A lysine near the C-terminus of the target reaches from a strand toward the nanobody, where it meets an aspartate in the starting design. The target is a carboxypeptidase regulatory-like domain-containing protein from Rufibacter, possibly a single domain of it. All structures and effects described here come from computation, and none from experiment.

Target sequence: MKPRYQFIFITSLLFLTSCDCYQRVQGKVVDLKSGLPLENVSVSNPVKENSKTETDSLGQFELAGISGGFSCPPMSVVVEKAGFKRLETSIPAGGFQVIKLEKSE

Starting nanobody (VHH): QVQLVESGGGLVQAGGSLRLSCAASRSSLGIASMGWYRQAPGKQRELVADIQINGETHYADSVKGRFTIARDNAKNTAYLQMNSLKPEDTAVYYCNAFPPGLKAPQLWGQGTQVTVSS

Predicted complex (target, then binder):
């Protein structure tokens, strides 16, 4: 029985507690003028590589990421769809936002 | 379940003012977006104004400078102050609200008639 090696592994596991912040944001994207949901809208975090999603048929999206540090900052998002004006905004971590896109003309 | 209580509206002469209100009852959480759409006979429903929980607003071009939307987050209530009313503003005005959360559907009020006589 070799309990001494487990003490070393246990102390290493305690060192894995992290100050990282889990950023999860949710929302709905709708057409500003009609109020109807917009499908296949790109929602991306411009400061994180490969952090993006698309809205579903009900205009719904969820985007998650990990941010280091002691506080969980709002997630920056860029919202884009062909034929609509590009919108950049921020959503509080754990927050829900309704995003209204205006057609480009 | 969130319920919308609309009030205000009525008949006014051109140049007059009206104030609409829309209260979202039975919600312990702030309503993400509130506003009004309107529909005149024979026309498509169109945005008038909306306001987000953070105070950001949008207005239709046809009402900018004449209408002001505001909200009281403590009461989950939005107000639409309509000044310098024109006969073209005659329509049924529908409150629209987005409760928080992905699964909560957007809500529409029953509508409030606004009639502006010349």
């Amino acid at each position: 029985m070799k309990p001494r090696y487990q003490f070393i592994f246990i102390t290493s596991l305690l060192f894995l507690t992290s100050c990282d912040c889990y950023q999860r944001v949710q929302g709905k994207v709708v057409d500003l003028k009609s109020g109807l949901p917009l499908e296949n809208v790109s929602v991306s975090n411009p400061v994180k590589e490969n952090s993006k999603t698309e809205t579903d048929s009900l205009g719904q999206f969820e985007l998650a990421g990990i941010s280091g540090g002691f506080s969980c900052p709002p997630m920056s998002v860029v919202v884009e769809k062909a034929g609509f004006k590009r919108l950049e905004t921020s959503i509080p971590a754990g927050g829900f936002q309704v995003i209204k896109l205006e057609k480009s003309e | 379940q969130v319920q919308l209580v609309e009030s205000g509206g009525g008949l006014v002469q051109a140049g007059g003012s009206l104030r609409l209100s829309c209260a979202a009852s039975r919600s312990s959480l702030g309503i993400a977006s509130m506003g009004w759409y309107r529909q005149a006979p024979g026309k498509q429903r169109e945005l008038v104004a909306d306001i987000q929980i953070n105070g950001e607003t949008h207005y239709a071009d046809s009402v900018k400078g004449r209408f002001t939307i505001a909200r009281d987050n403590a009461k989950n209530t939005a107000y639409l102050q309509m000044n310098s009313l024109k006969p073209e503003d005659t329509a049924v005005y529908y409150c629209n609200a987005f409760p928080p959360g992905l699964k909560a559907p957007q809500l529409w009020g029953q509508g409030t008639q606004v009639t502006v006589s010349s």

Residues are numbered sequentially along each chain, without an antibody numbering scheme. The lysine is target K100, and the strands of the site also carry K28, Q60 and the hydrophobic V30, F96 and V98. Beside them, a target loop running from L32 to P37 faces the nanobody framework. Each round edits the parent, meaning the best design so far, and is compared with it.

## Round 1: position 50

Changing D to V at position 50, in CDR2, gives a far poorer predicted binder. In the parent, the aspartate lies against target K100 and forms a salt bridge with it. Valine can offer the lysine neither a charge nor a hydrogen bond, and the variant cannot be placed reliably on the target. The charge pair probably anchors the complex, and D50 stays.

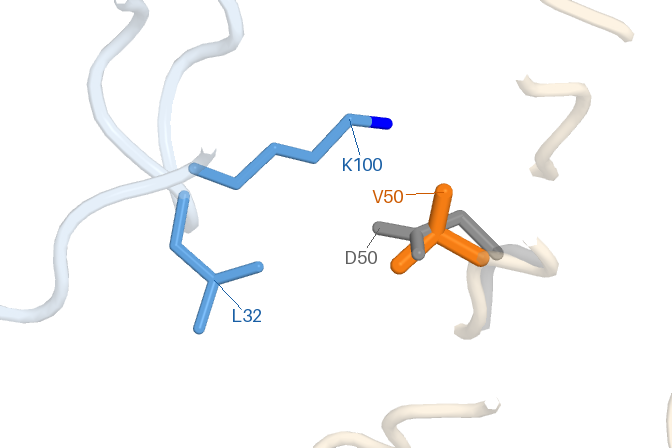
D to V at position 50, overlaid on the parent's pose near target L32 and K100, with the old side chain gray, the new one orange and target residues blue. These views use one predicted model apiece and draw its polar contacts as dashes; the text follows the consensus of the predictions, so the two can differ.

## Round 2: position 102

With L to E at position 102, in CDR3, computed binding goes down sharply. The leucine rests on target Q26 and Q60 while its backbone hydrogen-bonds to K28 and Q60. No dependable binding mode emerges with glutamate. A likely reason is that the leucine covers the strand surface and steadies those backbone bonds, whereas a carboxylate is costly to shield from water.

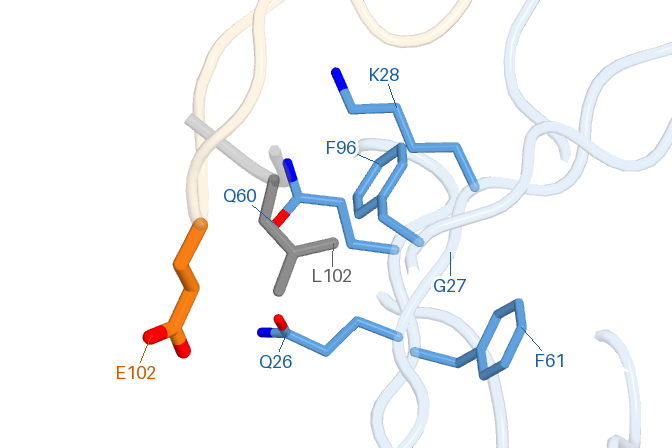
L to E at position 102, with target Q26, K28, Q60 and F96.

## Round 3: positions 33, 50 and 58

S to F at position 33, D to K at position 50 and H to Y at position 58 together rank far worse. In the parent, binder S33 in CDR1 touches target V98, binder S33 and D50 both bond to target K100, and binder H58 in CDR2 lies against target L32. The variant's placement is uncertain. Removing both polar partners of the lysine and adding a like charge could explain this, although the edits cannot be separated.

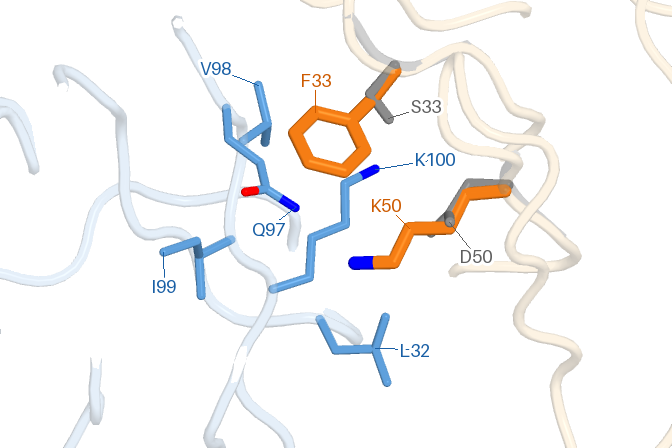
S to F at position 33 and D to K at position 50, overlaid on the parent's pose near target L32, V98 and K100.

## Round 4: position 99

P to L at position 99, in CDR3, is predicted to impair binding severely. The proline only grazes target F96, yet the leucine variant finds no convincing position on the target. So slight a contact does not explain the loss. Proline restricts the backbone and may hold CDR3 in the shape its neighbours need.

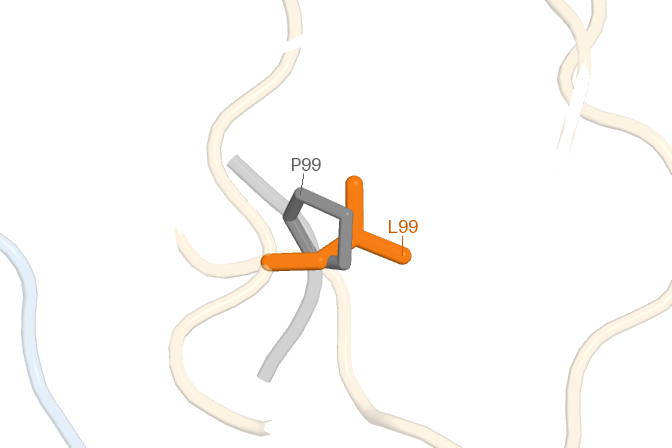
P to L at position 99, overlaid on the parent's pose, with no target residue close enough to draw.

## Round 5: position 98

Computed binding goes down with F to T at position 98, in CDR3. The phenylalanine spans target V30 and V98, while threonine reaches only V98. Binder P100 gains contact with target F96 and binder Q106 with target K28, but the backbone bond from binder L102 to K28 is lost. The small polar side chain probably leaves part of the hydrophobic patch uncovered.

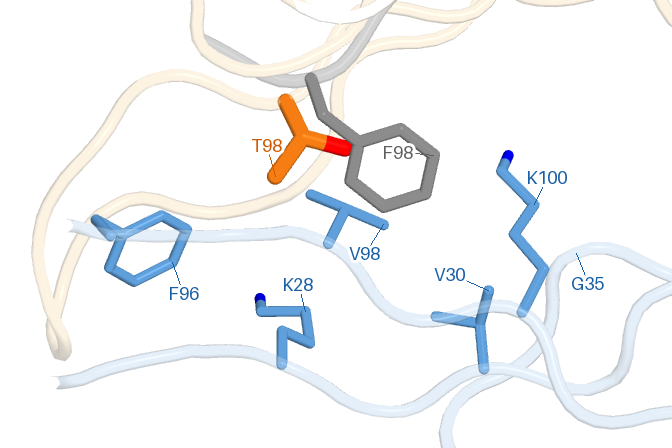
F to T at position 98, with target K28, V30, F96 and V98.

## Round 6: position 101

G to R at position 101, in CDR3, yields a better predicted binder. Both residues only brush target K28 and F96, so the contacts do not explain the gain. Replacing glycine may make the loop less flexible. This variant becomes the parent.

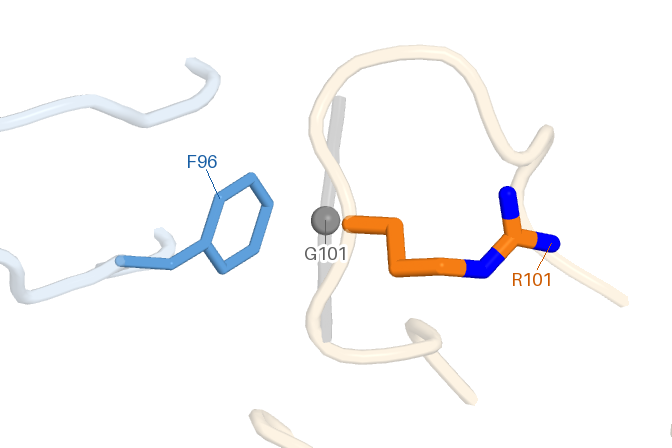
G to R at position 101, with target F96.

## Round 7: position 33

S to E at position 33 ranks worse. The glutamate keeps the contact with target V98 and turns the hydrogen bond to target K100 into a salt bridge. Elsewhere, however, binder Y37 and Q52 lose their hydrogen bonds to the backbone of target L32 and V98, respectively, and binder H58 leaves L32. Accommodating the longer side chain appears to cost more here than the charge pair returns.

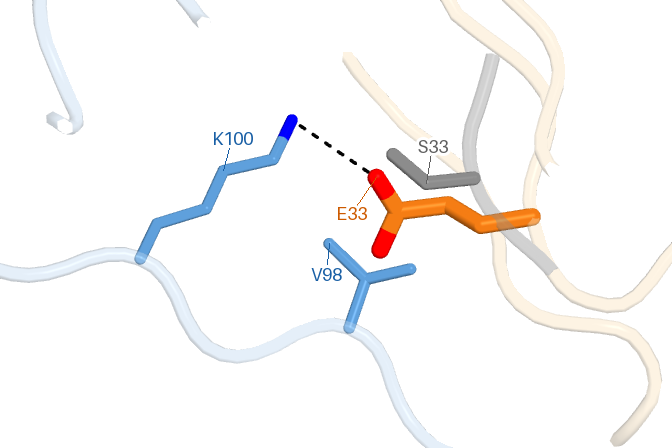
S to E at position 33, with target V98 and K100.

## Round 8: position 106

Q to D at position 106, in CDR3, is expected to hurt binding. The glutamine hydrogen-bonds to the backbone of target G35, whereas the aspartate lies against target K28 in a salt bridge. Hydrogen bonds are also lost from binder Y37 to target L32, binder L102 to target Q60 and binder A104 to target K28. These losses seem to outweigh the new pairing, and the parent is unchanged.

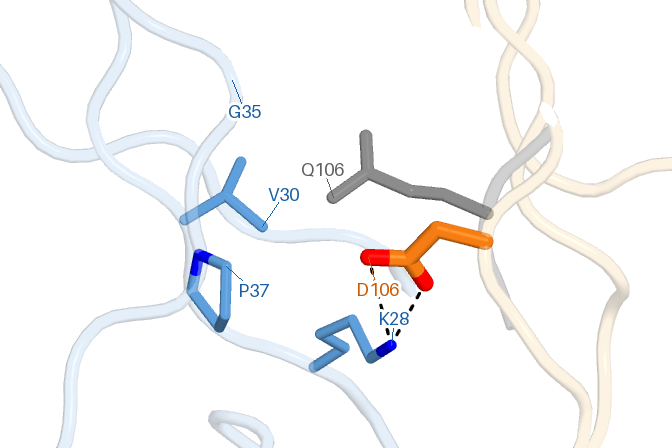
Q to D at position 106, with target K28, V30, G35 and P37.

## Round 9: positions 33, 98 and 102

Combining S to G at position 33, F to G at position 98 and L to V at position 102 sends computed binding far down. In this parent, binder S33 bonds to target K100, binder F98 covers target K28, V30 and V98, and binder L102 lies on target Q26, Q60 and F96. Every edit shrinks a contacting side chain, and the complex is no longer modelled reliably. The combined loss of surface is a plausible cause.

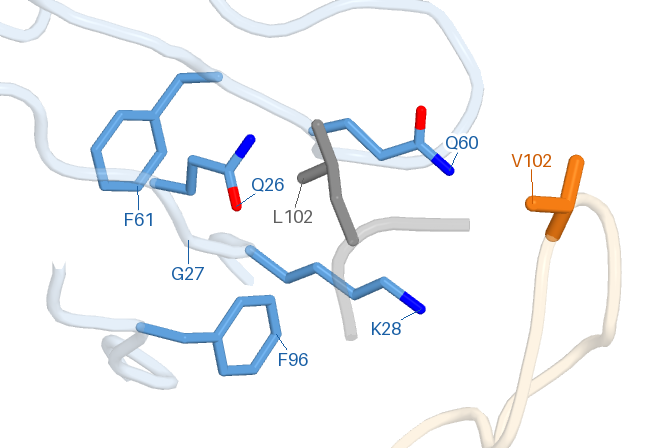
L to V at position 102, overlaid on the parent's pose near target Q26, K28, Q60 and F96.

## Round 10: positions 33, 100 and 106

S to E at position 33, P to A at position 100 and Q to D at position 106 are together predicted to improve binding. Binder E33 forms a salt bridge with target K100, and binder D106 forms one with target K28. In CDR3, the alanine settles against target F96, which the proline only skimmed.

The surrounding interface shifts as well. Binder Y37 and L47 leave target L32, and Y37 now hydrogen-bonds to target K100, against which binder D50 lies less closely. The backbone of binder K103 bonds to target Q60, and framework W108 meets target G35.

Each acidic edit ranks worse alone on the same parent, so its effect depends on context. The alanine may let CDR3 adjust, or the acids may favor a pose that neither supports alone. All three edits are carried forward.

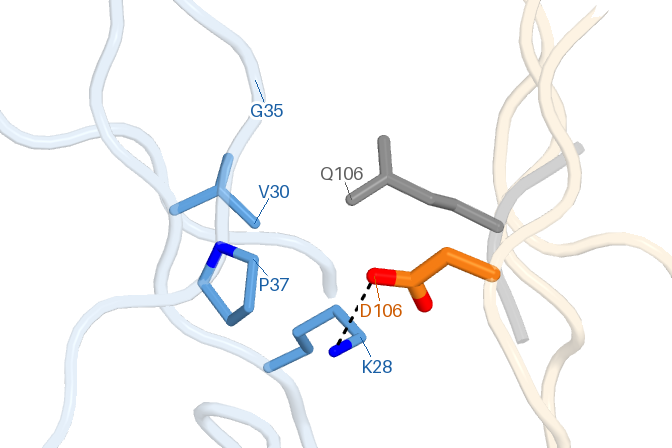
Q to D at position 106, with target K28, V30, G35 and P37.

## Round 11: position 100

A to I at position 100 makes a poorer predicted binder. Both side chains contact target F96, and the contacts offer no clear explanation. The larger, branched isoleucine may crowd the ring or strain the loop, so alanine is retained.

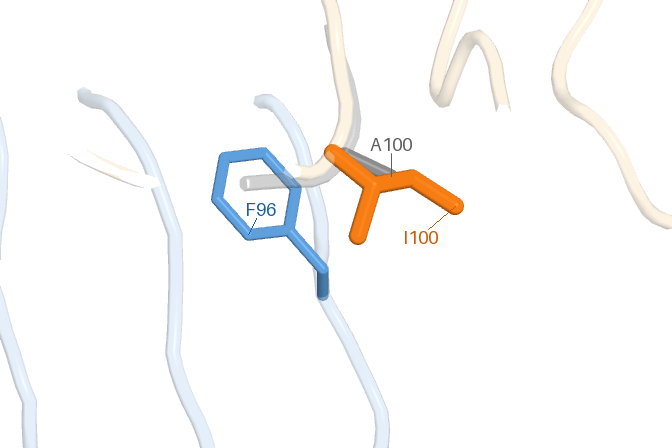
A to I at position 100, with target F96.

## Round 12: position 106

When D to Q at position 106 restores the starting residue, the design ranks worse. The salt bridge with target K28 gives way to the earlier hydrogen bond to target G35. Binder A104 regains its backbone bond to K28, but framework L47 loses a backbone-to-backbone bond with target K33. In contrast to round 8, aspartate is favored here, probably because the rearranged interface accommodates its salt bridge.

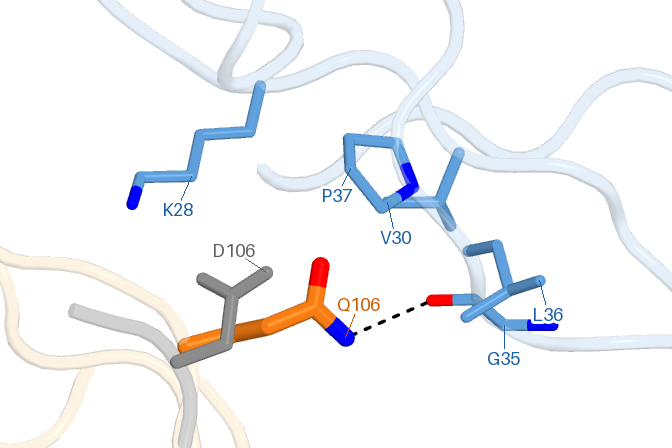
D to Q at position 106, with target K28, V30, G35 and P37.

## Round 13: positions 100, 101 and 103

A to P at position 100, R to G at position 101 and K to D at position 103 are jointly expected to hurt binding. The proline still contacts target F96, and binder position 101 remains marginal to the interface. Binder position 103, also in CDR3, keeps its backbone bond to target Q60 but loses a salt bridge with target D56. Repulsion between the aspartates or a change in loop shape may contribute, but no single edit can be blamed.

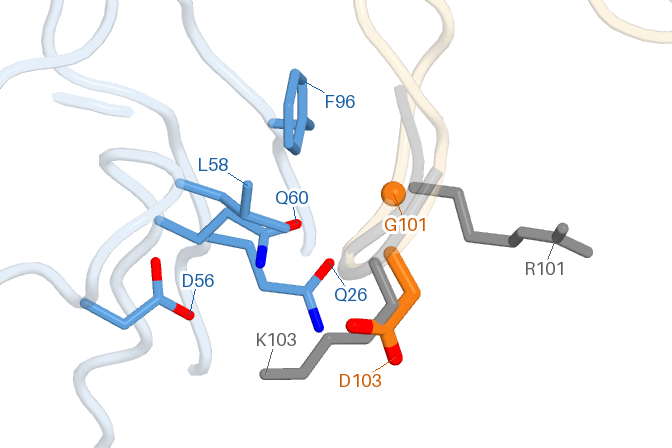
K to D at position 103 and R to G at position 101, with target Q26, D56, Q60 and F96.

## Round 14: position 103

Computed binding goes up with K to G at position 103. The salt bridge with target D56 disappears, but the backbone bond to target Q60 remains, and binder A104 adds its own backbone bond to Q60. Glycine may let the loop turn closer to the strand. Losing that salt bridge is therefore unlikely to explain round 13 by itself. The glycine variant is the new parent.

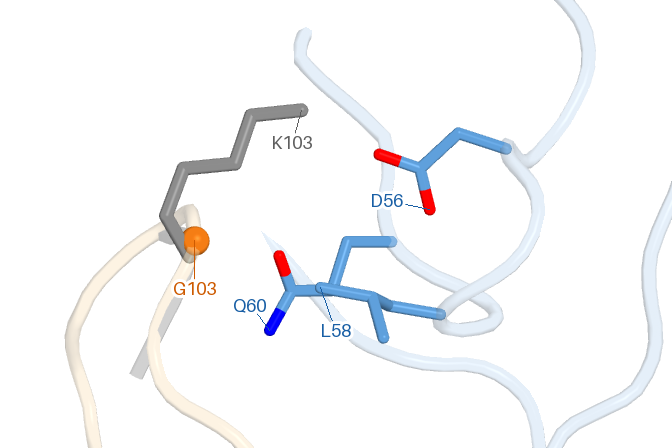
K to G at position 103, with target D56, L58 and Q60.

## Round 15: position 33

E to S at position 33 is predicted to impair binding. Serine still touches target V98 but makes no bond to target K100, and binder A104 loses its backbone bond to target Q60. The preference of round 7 is reversed, suggesting that the current pose needs the reach and charge of glutamate to engage the lysine.

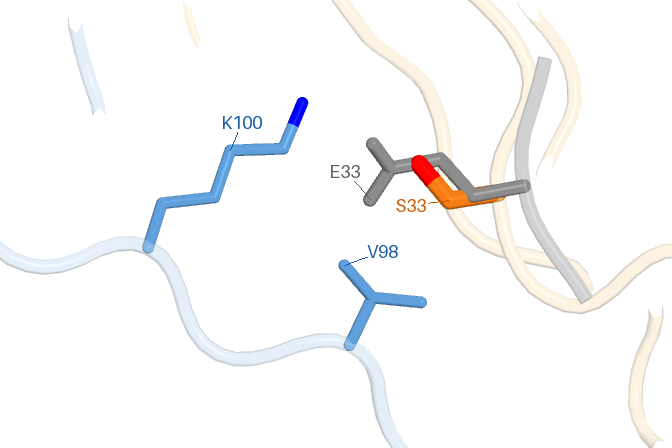
E to S at position 33, with target V98 and K100.

## Round 16: positions 33, 99 and 101

E to W at position 33, P to V at position 99 and R to V at position 101 produce a much poorer predicted binder. Tryptophan contacts target V98 but cannot keep the salt bridge with target K100, and neither valine makes lasting contact. Binder Y37 loses target K33 and K100, and framework R45 comes away from target S34. New contacts from binder L47 to target K100 and binder F98 to target F96 do not compensate. The result fits the earlier single edits at these positions, without isolating a cause.

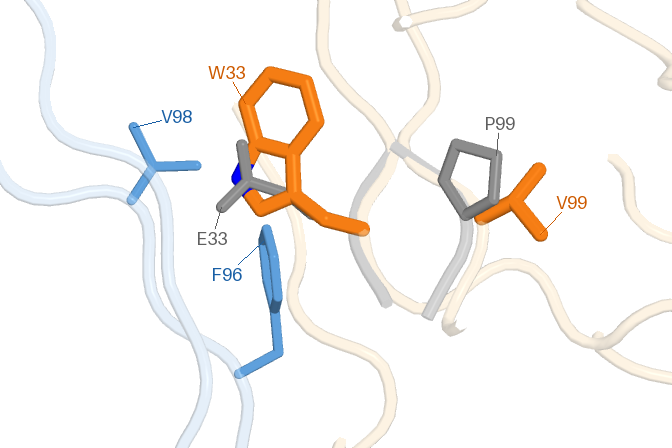
E to W at position 33 and P to V at position 99, with the parent overlaid on the new pose near target F96 and V98.

## Round 17: position 106

The variant with D to G at position 106 ranks worse. Glycine hardly reaches target K28, so the salt bridge is gone, and the backbone bond from binder A104 to target Q60 goes with it. Together with round 12, this suggests that the rearranged interface benefits from the charge itself.

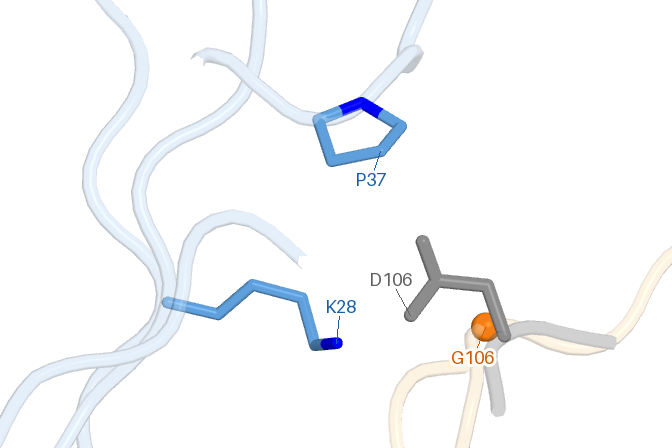
D to G at position 106, with target K28 and P37.

## Round 18: position 28

S to D at position 28, in CDR1, leaves computed binding about the same. Neither residue stays in contact with the target, so the added charge presumably faces solvent. The parent is kept.

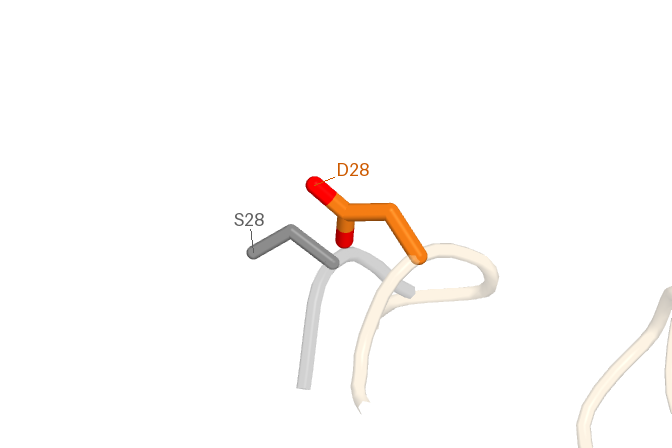
S to D at position 28, with no target residue close enough to draw.

## Round 19: position 30

With G to N at position 30, also in CDR1, the design ranks about level with the parent. Both residues remain clear of the target, and the loop seems to tolerate the added side chain. The edit is not carried forward.

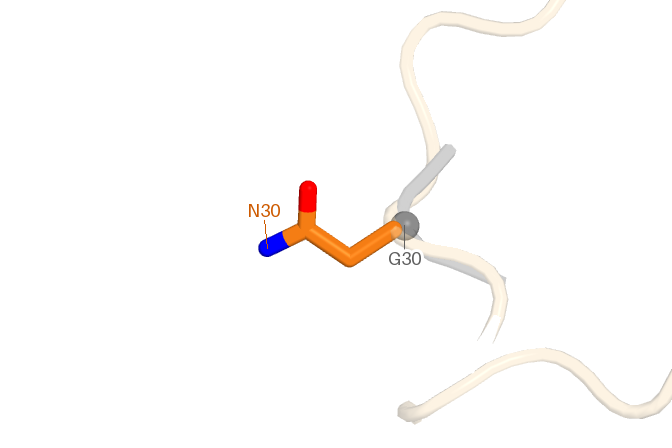
G to N at position 30, with no target residue close enough to draw.

## The resulting design

The best design is the one from round 14, a far better predicted binder than the start, with a confidently modelled interface. It carries S to E at position 33, P to A at position 100, G to R at position 101, K to G at position 103 and Q to D at position 106.

Final nanobody: QVQLVESGGGLVQAGGSLRLSCAASRSSLGIAEMGWYRQAPGKQRELVADIQINGETHYADSVKGRFTIARDNAKNTAYLQMNSLKPEDTAVYYCNAFPARLGAPDLWGQGTQVTVSS

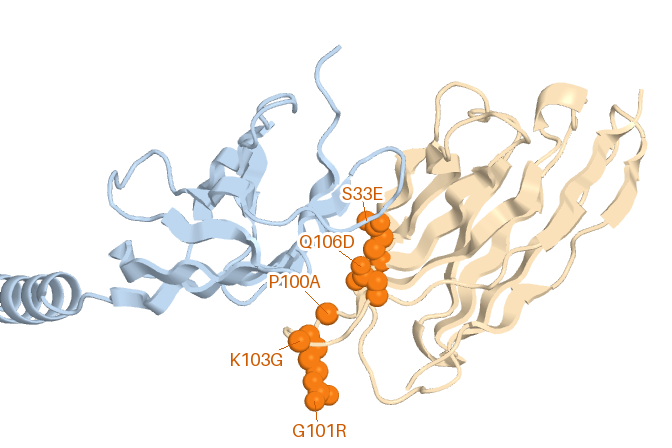
The final complex, with the target pale blue, the binder pale orange and the side chains that differ from the start as orange spheres.

## What the target asks of a binder

The predictions favor acidic side chains facing the lysines on the target's strands: binder D50 and E33 at target K100, and binder D106 at target K28. E33 and D106 are favored only after entering together with A100, so such pairs are best judged along with the contacts around them.

Between the lysines, the models favor hydrophobic cover, with aromatic binder F98 over target V30 and V98 and a small binder A100 against target F96. Binder L102 lies across target Q26, Q60 and E62. The rest of CDR3 appears to contribute through shape, with P99, R101 and a G103 that, along with A104, bonds to target Q60 through the backbone. Framework Y37, R45, L47 and W108 hold the target loop from K33 to G35, although they are never edited.

The predictions disfavor removing the acid at binder position 50, placing an acid at 102, shrinking the aromatic at 98, replacing the proline at 99 or adding branched bulk at 100. The edits tried at binder positions 28 and 30 make little computed difference.